The target is a haloacid dehalogenase from Sphingomonadales.

Target sequence: MDRTVTVAPTFTPFLVHMAARDGGWRMAMLPFWLLAMLGYKLGLYGRDGLKRFGLWLMVGGEVRNPRLQPSIDAFVDRQMARNIRPGALQQIARDRASGVLLVLLTAAPEIYAAAMADRLGFAVCIATRHKRTASGALLAEIDGRNNYGAEKVRRTEDWLRESGLDRGELLITAYTDHASDAPILDFADQGVLVGRFARPSARWQQVGWGK

Starting binder, a 71-residue minibinder: MSKKERKKFLKRIFFDIFLEFVLIYFFLNGYSAEDYEDFRYDFYDYFGGDDDDDDDDDDDDDDGFLAIQPQ

Structure prediction before any mutation:
Amino acid sequence: MDRTVTVAPTFTPFLVHMAARDGGWRMAMLPFWLLAMLGYKLGLYGRDGLKRFGLWLMVGGEVRNPRLQPSIDAFVDRQMARNIRPGALQQIARDRASGVLLVLLTAAPEIYAAAMADRLGFAVCIATRHKRTASGALLAEIDGRNNYGAEKVRRTEDWLRESGLDRGELLITAYTDHASDAPILDFADQGVLVGRFARPSARWQQVGWGK
Amino acid sequence: MSKKERKKFLKRIFFDIFLEFVLIYFFLNGYSAEDYEDFRYDFYDYFGGDDDDDDDDDDDDDDGFLAIQPQ
């Protein structure tokens, strides 16, 4: 999702958008979020801990429920209006017209990634999962692992199995913004890098997709 | 890693830090969350699509989708 379908990454903008709700008192927590980002970049803790802390700090203990849903929907509406690569929309439209099964595969939280997948026309969304309350609200805590690197392959294999699909009978093309997404690129039959690149990849096709 | 690649890597780290300082600036001067989002979209449109080098250290860079069809 991030920087493959979207122009800009979505996580920090989501935190700020949600913190600005209800008079914006959570915006006073912004310095602590910025310190957490620096600590992460210095290697003091992992990506999962950073995401959990940011969500708890800027959104709260519950990160999706009926009260929060209008704010989440407003964020998704802005992403759809301003933050989508034109070439991504064209490719999605071509693939849908050809009967291709489109699966969004993202480290972004399911909190808002599922709604984006639906609006974009993805049949399936495989995003970072969150723990749930009995009433179905989402918590800041990640359920399992951040959907990053090798976890994307594991989640894809699990989904194929649960869906009764045989990997050997499928042609899978992976679209990603970085060659560092090597686990899913190696798992796929074809890999496509999205962005503007100085030099041709030795292994994978490259497309610009605008913006 | 070449000198050019190291310079681009360091530029990307300062790129992220710059956006964090811009966020602080917008907050302290009473700008809305939407004003920050608009700045961020224009910033990535102008600088994020400039040049032909990629960084692999951004925690938001490892995202995509799958297109699946019968062989």
């Amino acid at each position: 999702m991030d920087r493959t379908v979207t122009v800009a990454p979505t996580f920090t903008p989501f935190l700020v958008h949600m913190a600005a709700r209800d008079g914006g008192w959570r915006m006073a927590m912004l310095p602590f979020w910025l310190l957490a980002m620096l600590g992460y970049k210095l290697g003091l803790y992992g990506r999962d801990g950073l995401k959990r802390f940011g969500l708890w700090l800027m959104v709260g203990g519950e990160v999706r429920n009926p009260r929060l849903q209008p704010s989440i929907d407003a964020f998704v509406d802005r992403q759809m209006a301003r933050n989508i690569r034109p070439g991504a929309l064209q490719q999605i439209a071509r693939d849908r017209a050809s009967g291709v099964l489109l699966v969004l595969l993202t480290a972004a939280p399911e909190i808002y990634a599922a709604a984006m997948a639906d609006r974009l026309g993805f049949a399936v969304c495989i995003a970072t999962r969150h723990k749930r309350t009995a009433s179905g609200a989402l918590l800041a805590e990640i359920d399992g692992r951040n959907n990053y690197g090798a976890e994307k392959v594991r989640r894809t294999e699990d989904w194929l199995r649960e869906s009764g699909l045989d990997r050997g009978e499928l042609l899978i093309t992976a679209y990603t913004d970085h060659a560092s997404d090597a686990p899913i690129l190696d798992f796929a039959d074809q890999g496509v890098l999205v962005g503007r690149f100085a030099r041709p990849s030795a292994r994978w096709q490259q497309v610009g997709w605008g913006k | 890693m070449s000198k050019k690649e190291r310079k681009k890597f360091l530029k990307r780290i300062f790129f992220d830090i710059f956006l964090e300082f811009v966020l602080i600036y917008f907050f302290l001067n009473g700008y809305s969350a939407e004003d920050y989002e608009d700045f961020r979209y224009d910033f990535y449109d102008y600088f994020g699509g400039d040049d032909d080098d990629d960084d692999d250290d951004d925690d938001d860079d490892d995202d995509g989708f799958l297109a699946i069809q019968p062989q």

The site includes a helical face (V16, L34, M37, K41), charged loops around D177, and two strands, L101–T106 and L170–Y175. The binder meets it with two helices, an aspartate-rich loop and a C-terminal strand. All structures and effects on binding here come from a prediction model, and none is measured. Substitutions always refer to the binder, and the starting design is the first lead.

## Mutant 1

Engineered into the current lead, E20S and Y44P preserve predicted binding. In the first helix, serine still touches target L34 but no longer M37. In the second, proline gives up the tyrosine's packing on target A8 and P9. New contacts with target L38 and L42 may compensate.

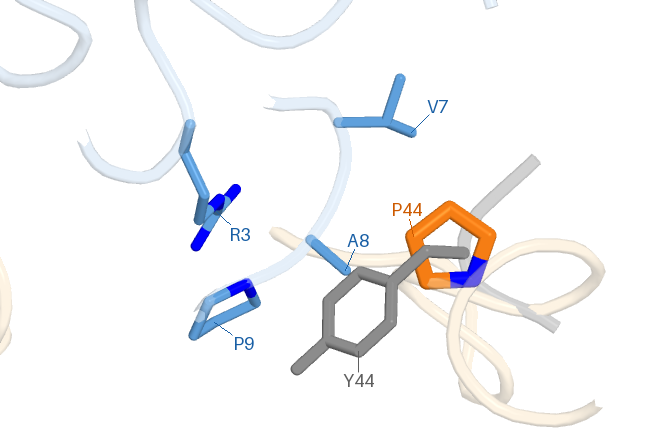
Binder Y44P near target R3, V7, A8 and P9, with the old side chain gray, the new one orange and target residues blue. Throughout, dashed lines are the polar contacts of just the one model drawn; the text goes by what most predictions agree on, which may be fewer bonds.

## Mutant 2

Predicted affinity after E20I and D45V stands level with that of the current lead. Isoleucine keeps target M37 and loses L34, while valine, in the second helix, settles against target K211. A hydrophobic residue at binder position 20 brings no evident advantage.

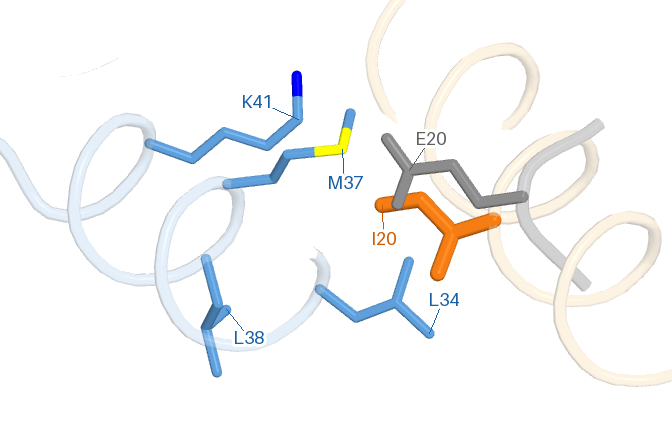
Binder E20I near target L34, M37, L38 and K41.

## Mutant 3

In the model, D53N with D61Y appears neutral. Both lie in the loop. Asparagine reaches target H178, and tyrosine packs on target P9, replacing an aspartate that sat close to the like-charged target D177. The contacts do not explain why this earns nothing.

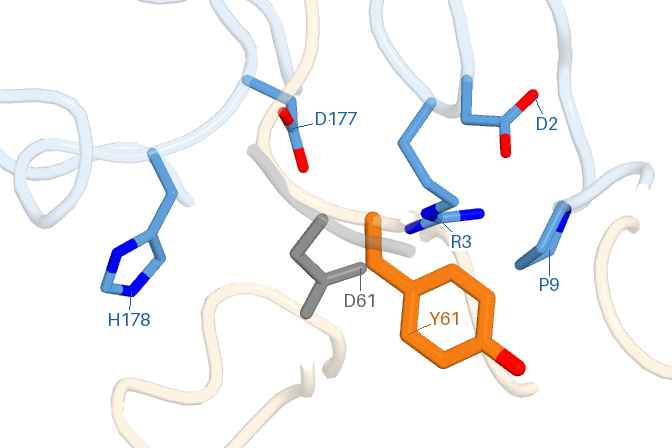
Binder D61Y near target D2, R3, P9, D177 and H178.

## Mutant 4

Together, E37Y, R40Y and D62G maintain computed binding. Binder Y37 trades a salt bridge with target R78 for packing and hydrogen bonding around target H17, and binder Y40 adds target A8. Glycine loses target Y148 but bonds to target K152 and S180 through its backbone. Gains and losses may cancel.

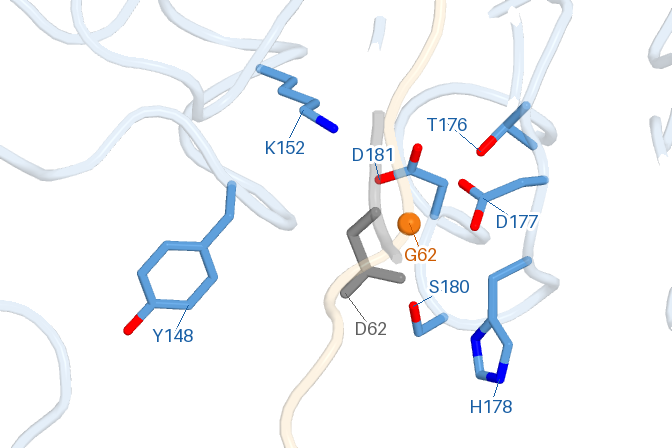
Binder D62G near target Y148, K152, D177, S180 and D181.

## Mutant 5

Expected affinity after D55N and L66R falls far below that of the current lead, and the model cannot place the binder reliably. Binder D55 only grazed target H178, whereas L66, on the strand, sat among target L105, I172, A174 and I184. Disturbing that hydrophobic fit is the likelier cause, though neither substitution is tested alone.

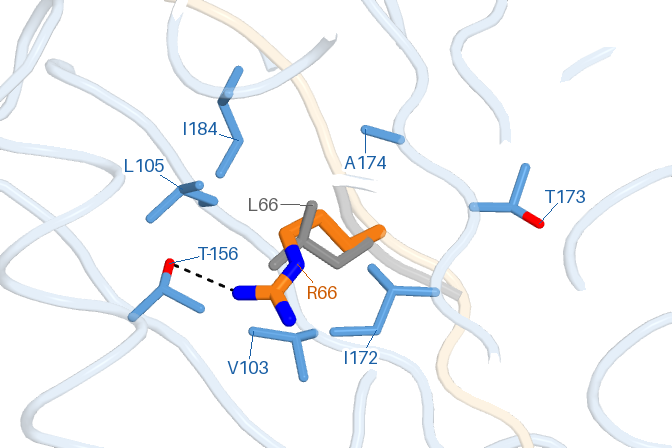
Binder L66R near target V103, L105, I172, A174 and I184.

## Mutant 6

By prediction, D45E with G48N appears to make little difference. Late in the second helix, glutamate picks up target K211 and a backbone bond to target R196. Asparagine keeps the glycine's backbone bond to target R3, which needs no particular side chain.

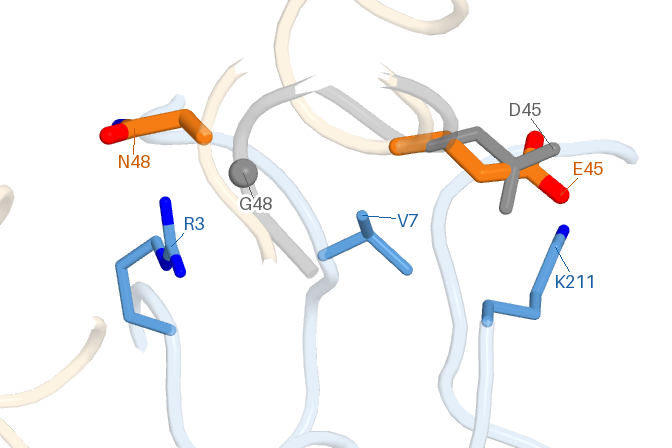
Binder D45E and G48N near target R3, V7 and K211.

## Mutant 7

Introduced together, L28I, E37R and D63M greatly tighten predicted binding, and the binder shifts its pose. Binder D63, just before the strand, made many polar contacts, including a salt bridge to target K152, but lay near the acidic target D2. Methionine instead pairs backbones with target V5 and packs among target L104, Y112 and M116, a nonpolar setting suited to its flexible chain.

Binder I28 reaches target V16 and M27, where leucine had no stable partner. Binder R37 gives up the glutamate's bridge to target R78 and meets target D2, V7 and K211. Better hydrophobic burial plausibly helps, but the gain belongs to the trio. All three carry forward in the new lead.

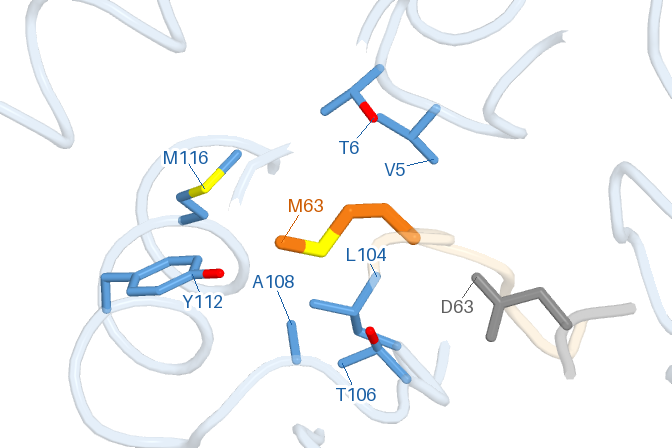
Binder D63M near target V5, L104, Y112 and M116, with the old binder laid onto the new pose.

## Mutant 8

Modelled affinity after D61N and Q71I matches that of the current lead. Asparagine keeps packing on target F11 but loses target P9 and the hydrogen bonds to the neighbouring backbone. At the binder's C terminus, isoleucine retains the glutamine's packing and backbone pairing with target E169.

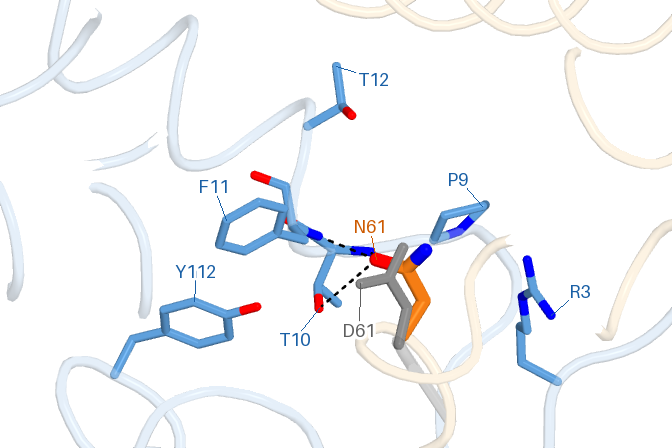
Binder D61N near target P9, T10 and F11.

## Mutant 9

In the model, D16E, Y36L and A67L appear to compromise binding severely, leaving no trustworthy pose. Binder D16 formed a salt bridge with target K41, Y36 rested on target P9, and A67 paired backbones with target T173. A bulkier residue may crowd the strand pairing, but the other two substitutions could contribute.

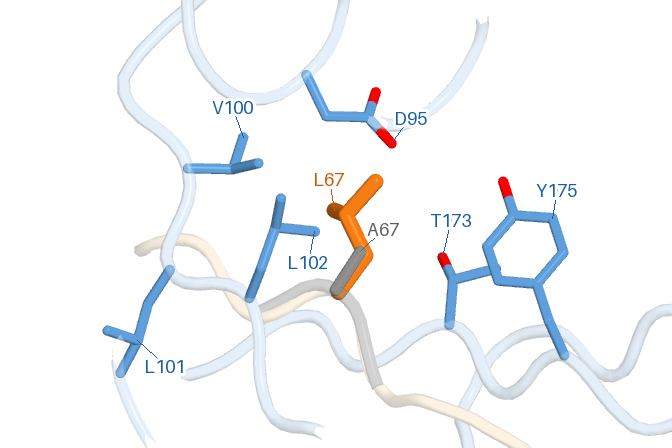
Binder A67L near target D95, L102, T173 and Y175.

## Mutant 10

Added to the current lead, D60Y, D62N and F65T leave predicted binding about the same. Tyrosine swaps a salt bridge with target R47 for packing on target Y40, R47 and Y148. Asparagine hydrogen-bonds to target D181, which the aspartate would tend to repel. Threonine loses most of the phenylalanine's packing but keeps target F122 and the backbone bond to target Y175, which may matter more than the ring.

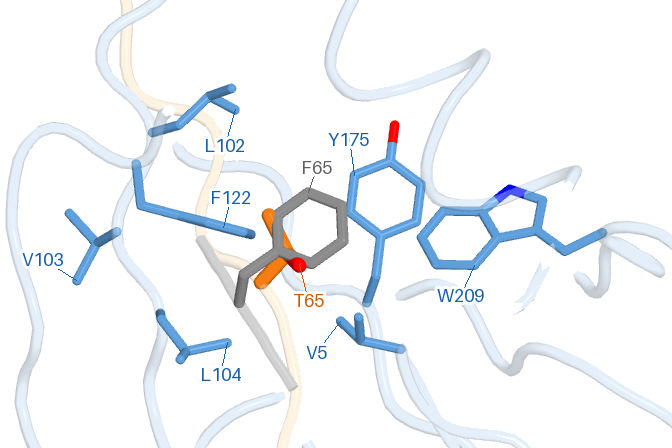
Binder F65T near target V5, L102, F122, Y175 and W209.

## Mutant 11

Computed affinity after I17F, Y36I and A67K stands far below that of the current lead, and the pose moves. Binder position 17 loses target M37 and L38, and position 36 loses target P9. Lysine keeps the pairing with target T173 and adds a salt bridge to target D95, yet this does not rescue the mutant. As in mutant 9, binder positions 36 and 67 change together, so their effects cannot be separated.

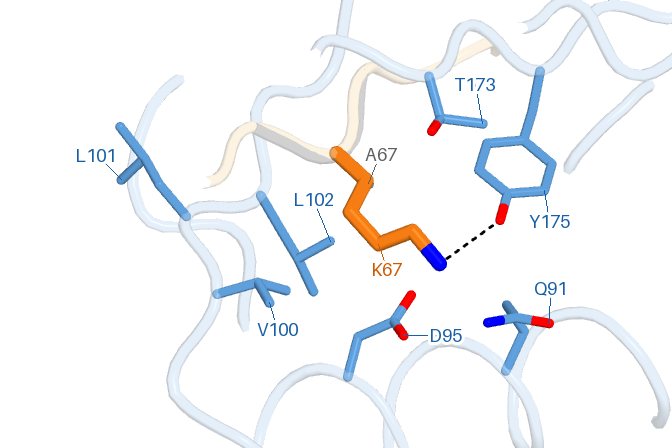
Binder A67K near target D95, V100, L102, T173 and Y175.

## Mutant 12

By prediction, R40A, D62T and I68L appear to weaken binding sharply, with no dependable placement of the binder. Binder R40 scarcely reached target M1, D62 hydrogen-bonded to target T4 and T176, and I68 packed on target W159, L170 and I172. Glycine and asparagine were tolerated at position 62, so suspicion falls on threonine's branching or leucine's different shape.

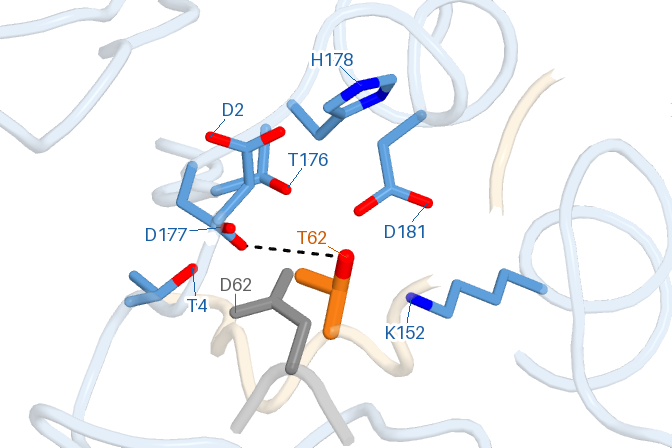
Binder D62T near target T4, T176, D177 and D181.

## Mutant 13

Engineered into the current lead, D53P and D62H tighten predicted binding. Binder D62 sat close to two acids, target D177 and D181. Histidine removes that negative charge, hydrogen-bonds to target R3 and D177, and packs on target H178. Since asparagine also removed the charge, in a mutant that gained nothing, the ring's fit may matter. Proline only brushes target M1 but could stiffen the loop. Both substitutions carry forward in the new lead.

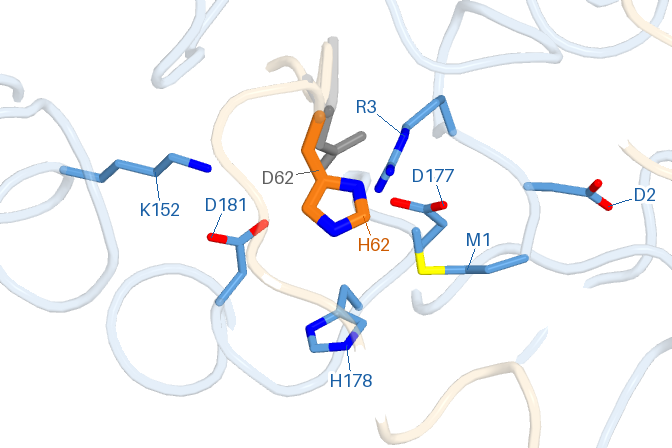
Binder D62H near target R3, D177, H178 and D181.

## Mutant 14

Expected affinity after D58Q and Q71M stands level with that of the current lead. Glutamine gives up the loop's salt bridge to target R47 at no clear cost. Methionine, like isoleucine earlier, keeps the terminal pairing with target E169 and packing on target L170 and L171.

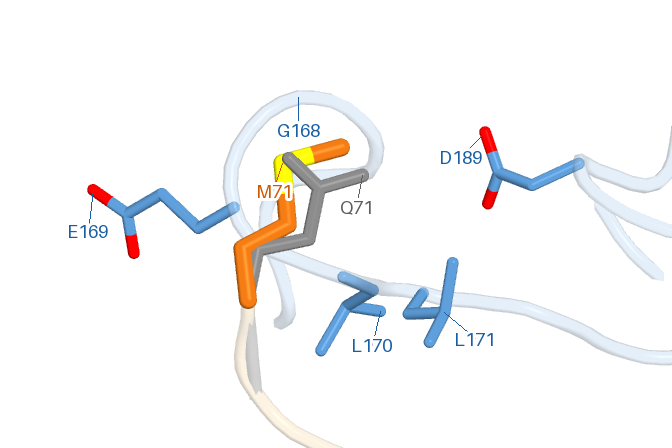
Binder Q71M near target E169, L170 and L171.

## Mutant 15

In the model, Y41F with D54N appears to damage binding badly, and the binder repositions. Position 41, in its second helix, loses target R196, and position 54, in its loop, loses a salt bridge to target R199. The first helix also sheds contacts with target M37, K41 and L42. The hydroxyl, the charge or both may help hold the pose.

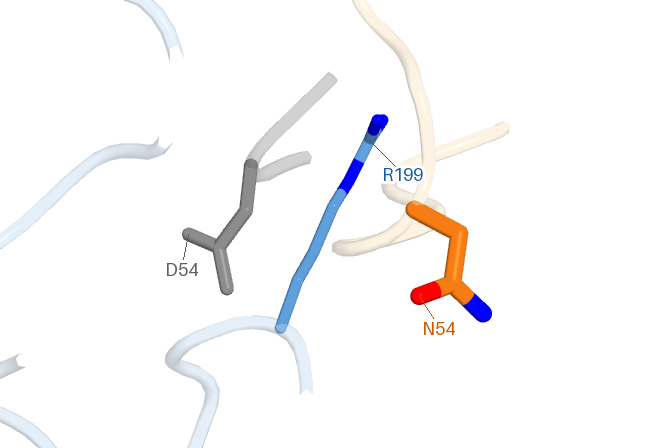
Binder D54N near target R199, with the old binder laid onto the new pose.

## Mutant 16

Placed in the current lead, D16E and F65V preserve computed binding. Glutamate loses the salt bridge to target K41, and its tolerance here points to the other substitutions in mutant 9. Valine keeps target F122 and Y175 while losing W209 and others, again suggesting that the strand can spare its aromatic ring.

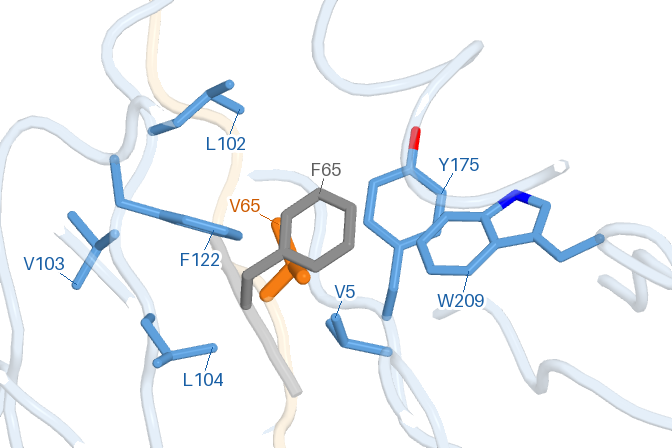
Binder F65V near target V5, L102, F122, Y175 and W209.

## Mutant 17

Predicted affinity after E20H, F21Y and L66M drops far below that of the current lead, and no credible pose emerges. Binder E20 hydrogen-bonded to target T12 and W33, F21 lightly touched target L34, and L66 packed among target L105, I172, A174 and I184. With both arginine and methionine appearing in much weaker predictions, that pocket may need leucine's shape, although E20H could also be responsible.

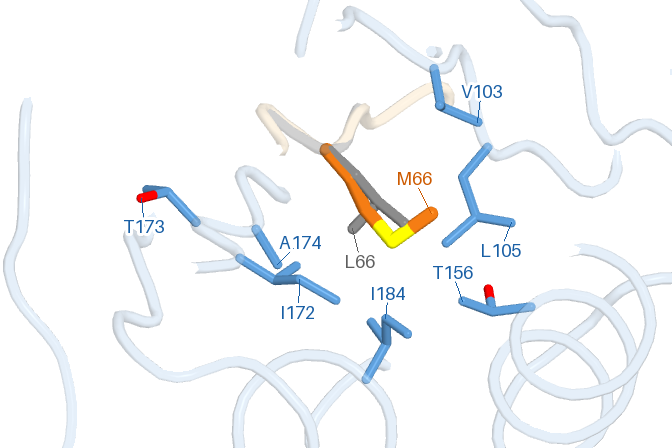
Binder L66M near target V103, L105, I172, A174 and I184.

## The final design

The best design is mutant 13, carrying L28I, E37R, D53P, D62H and D63M. Its interface is modelled with confidence, and it is predicted to bind far better than the start.

Final sequence: MSKKERKKFLKRIFFDIFLEFVLIYFFINGYSAEDYRDFRYDFYDYFGGDDDPDDDDDDDDHMGFLAIQPQ

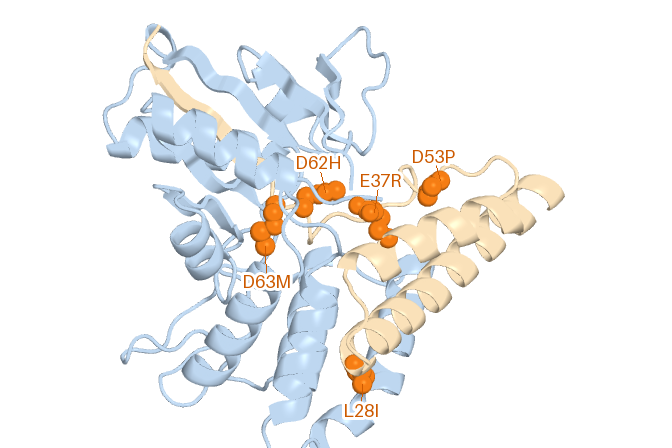
The final complex, with the target pale blue, the binder pale orange and side chains that differ from the start as orange spheres.

## What this target wants

The predictions favor a binder strand, residues 64–69, whose backbone pairs with both target strands. They favor keeping binder L66 and I68 in their hydrophobic pockets and alanine at 67, while positions 65 and 71 accept varied side chains. Just before the strand, they favor histidine at 62, facing target D177, and methionine at 63, packed against target L104, Y112 and M116.

On the binder's helices, the favored arrangement has I17 and I28 on nonpolar target surfaces, Y36 on target P9, R37 by target K211 and Y41 on target R196. In its loop, P53 is retained and D54 pairs with target R199.

The predictions argue against replacing binder L66, enlarging A67 while changing Y36, or altering Y41 and D54 together, and they advise caution with D62T and I68L. Every substitution came with others, so these preferences for individual positions remain inferences.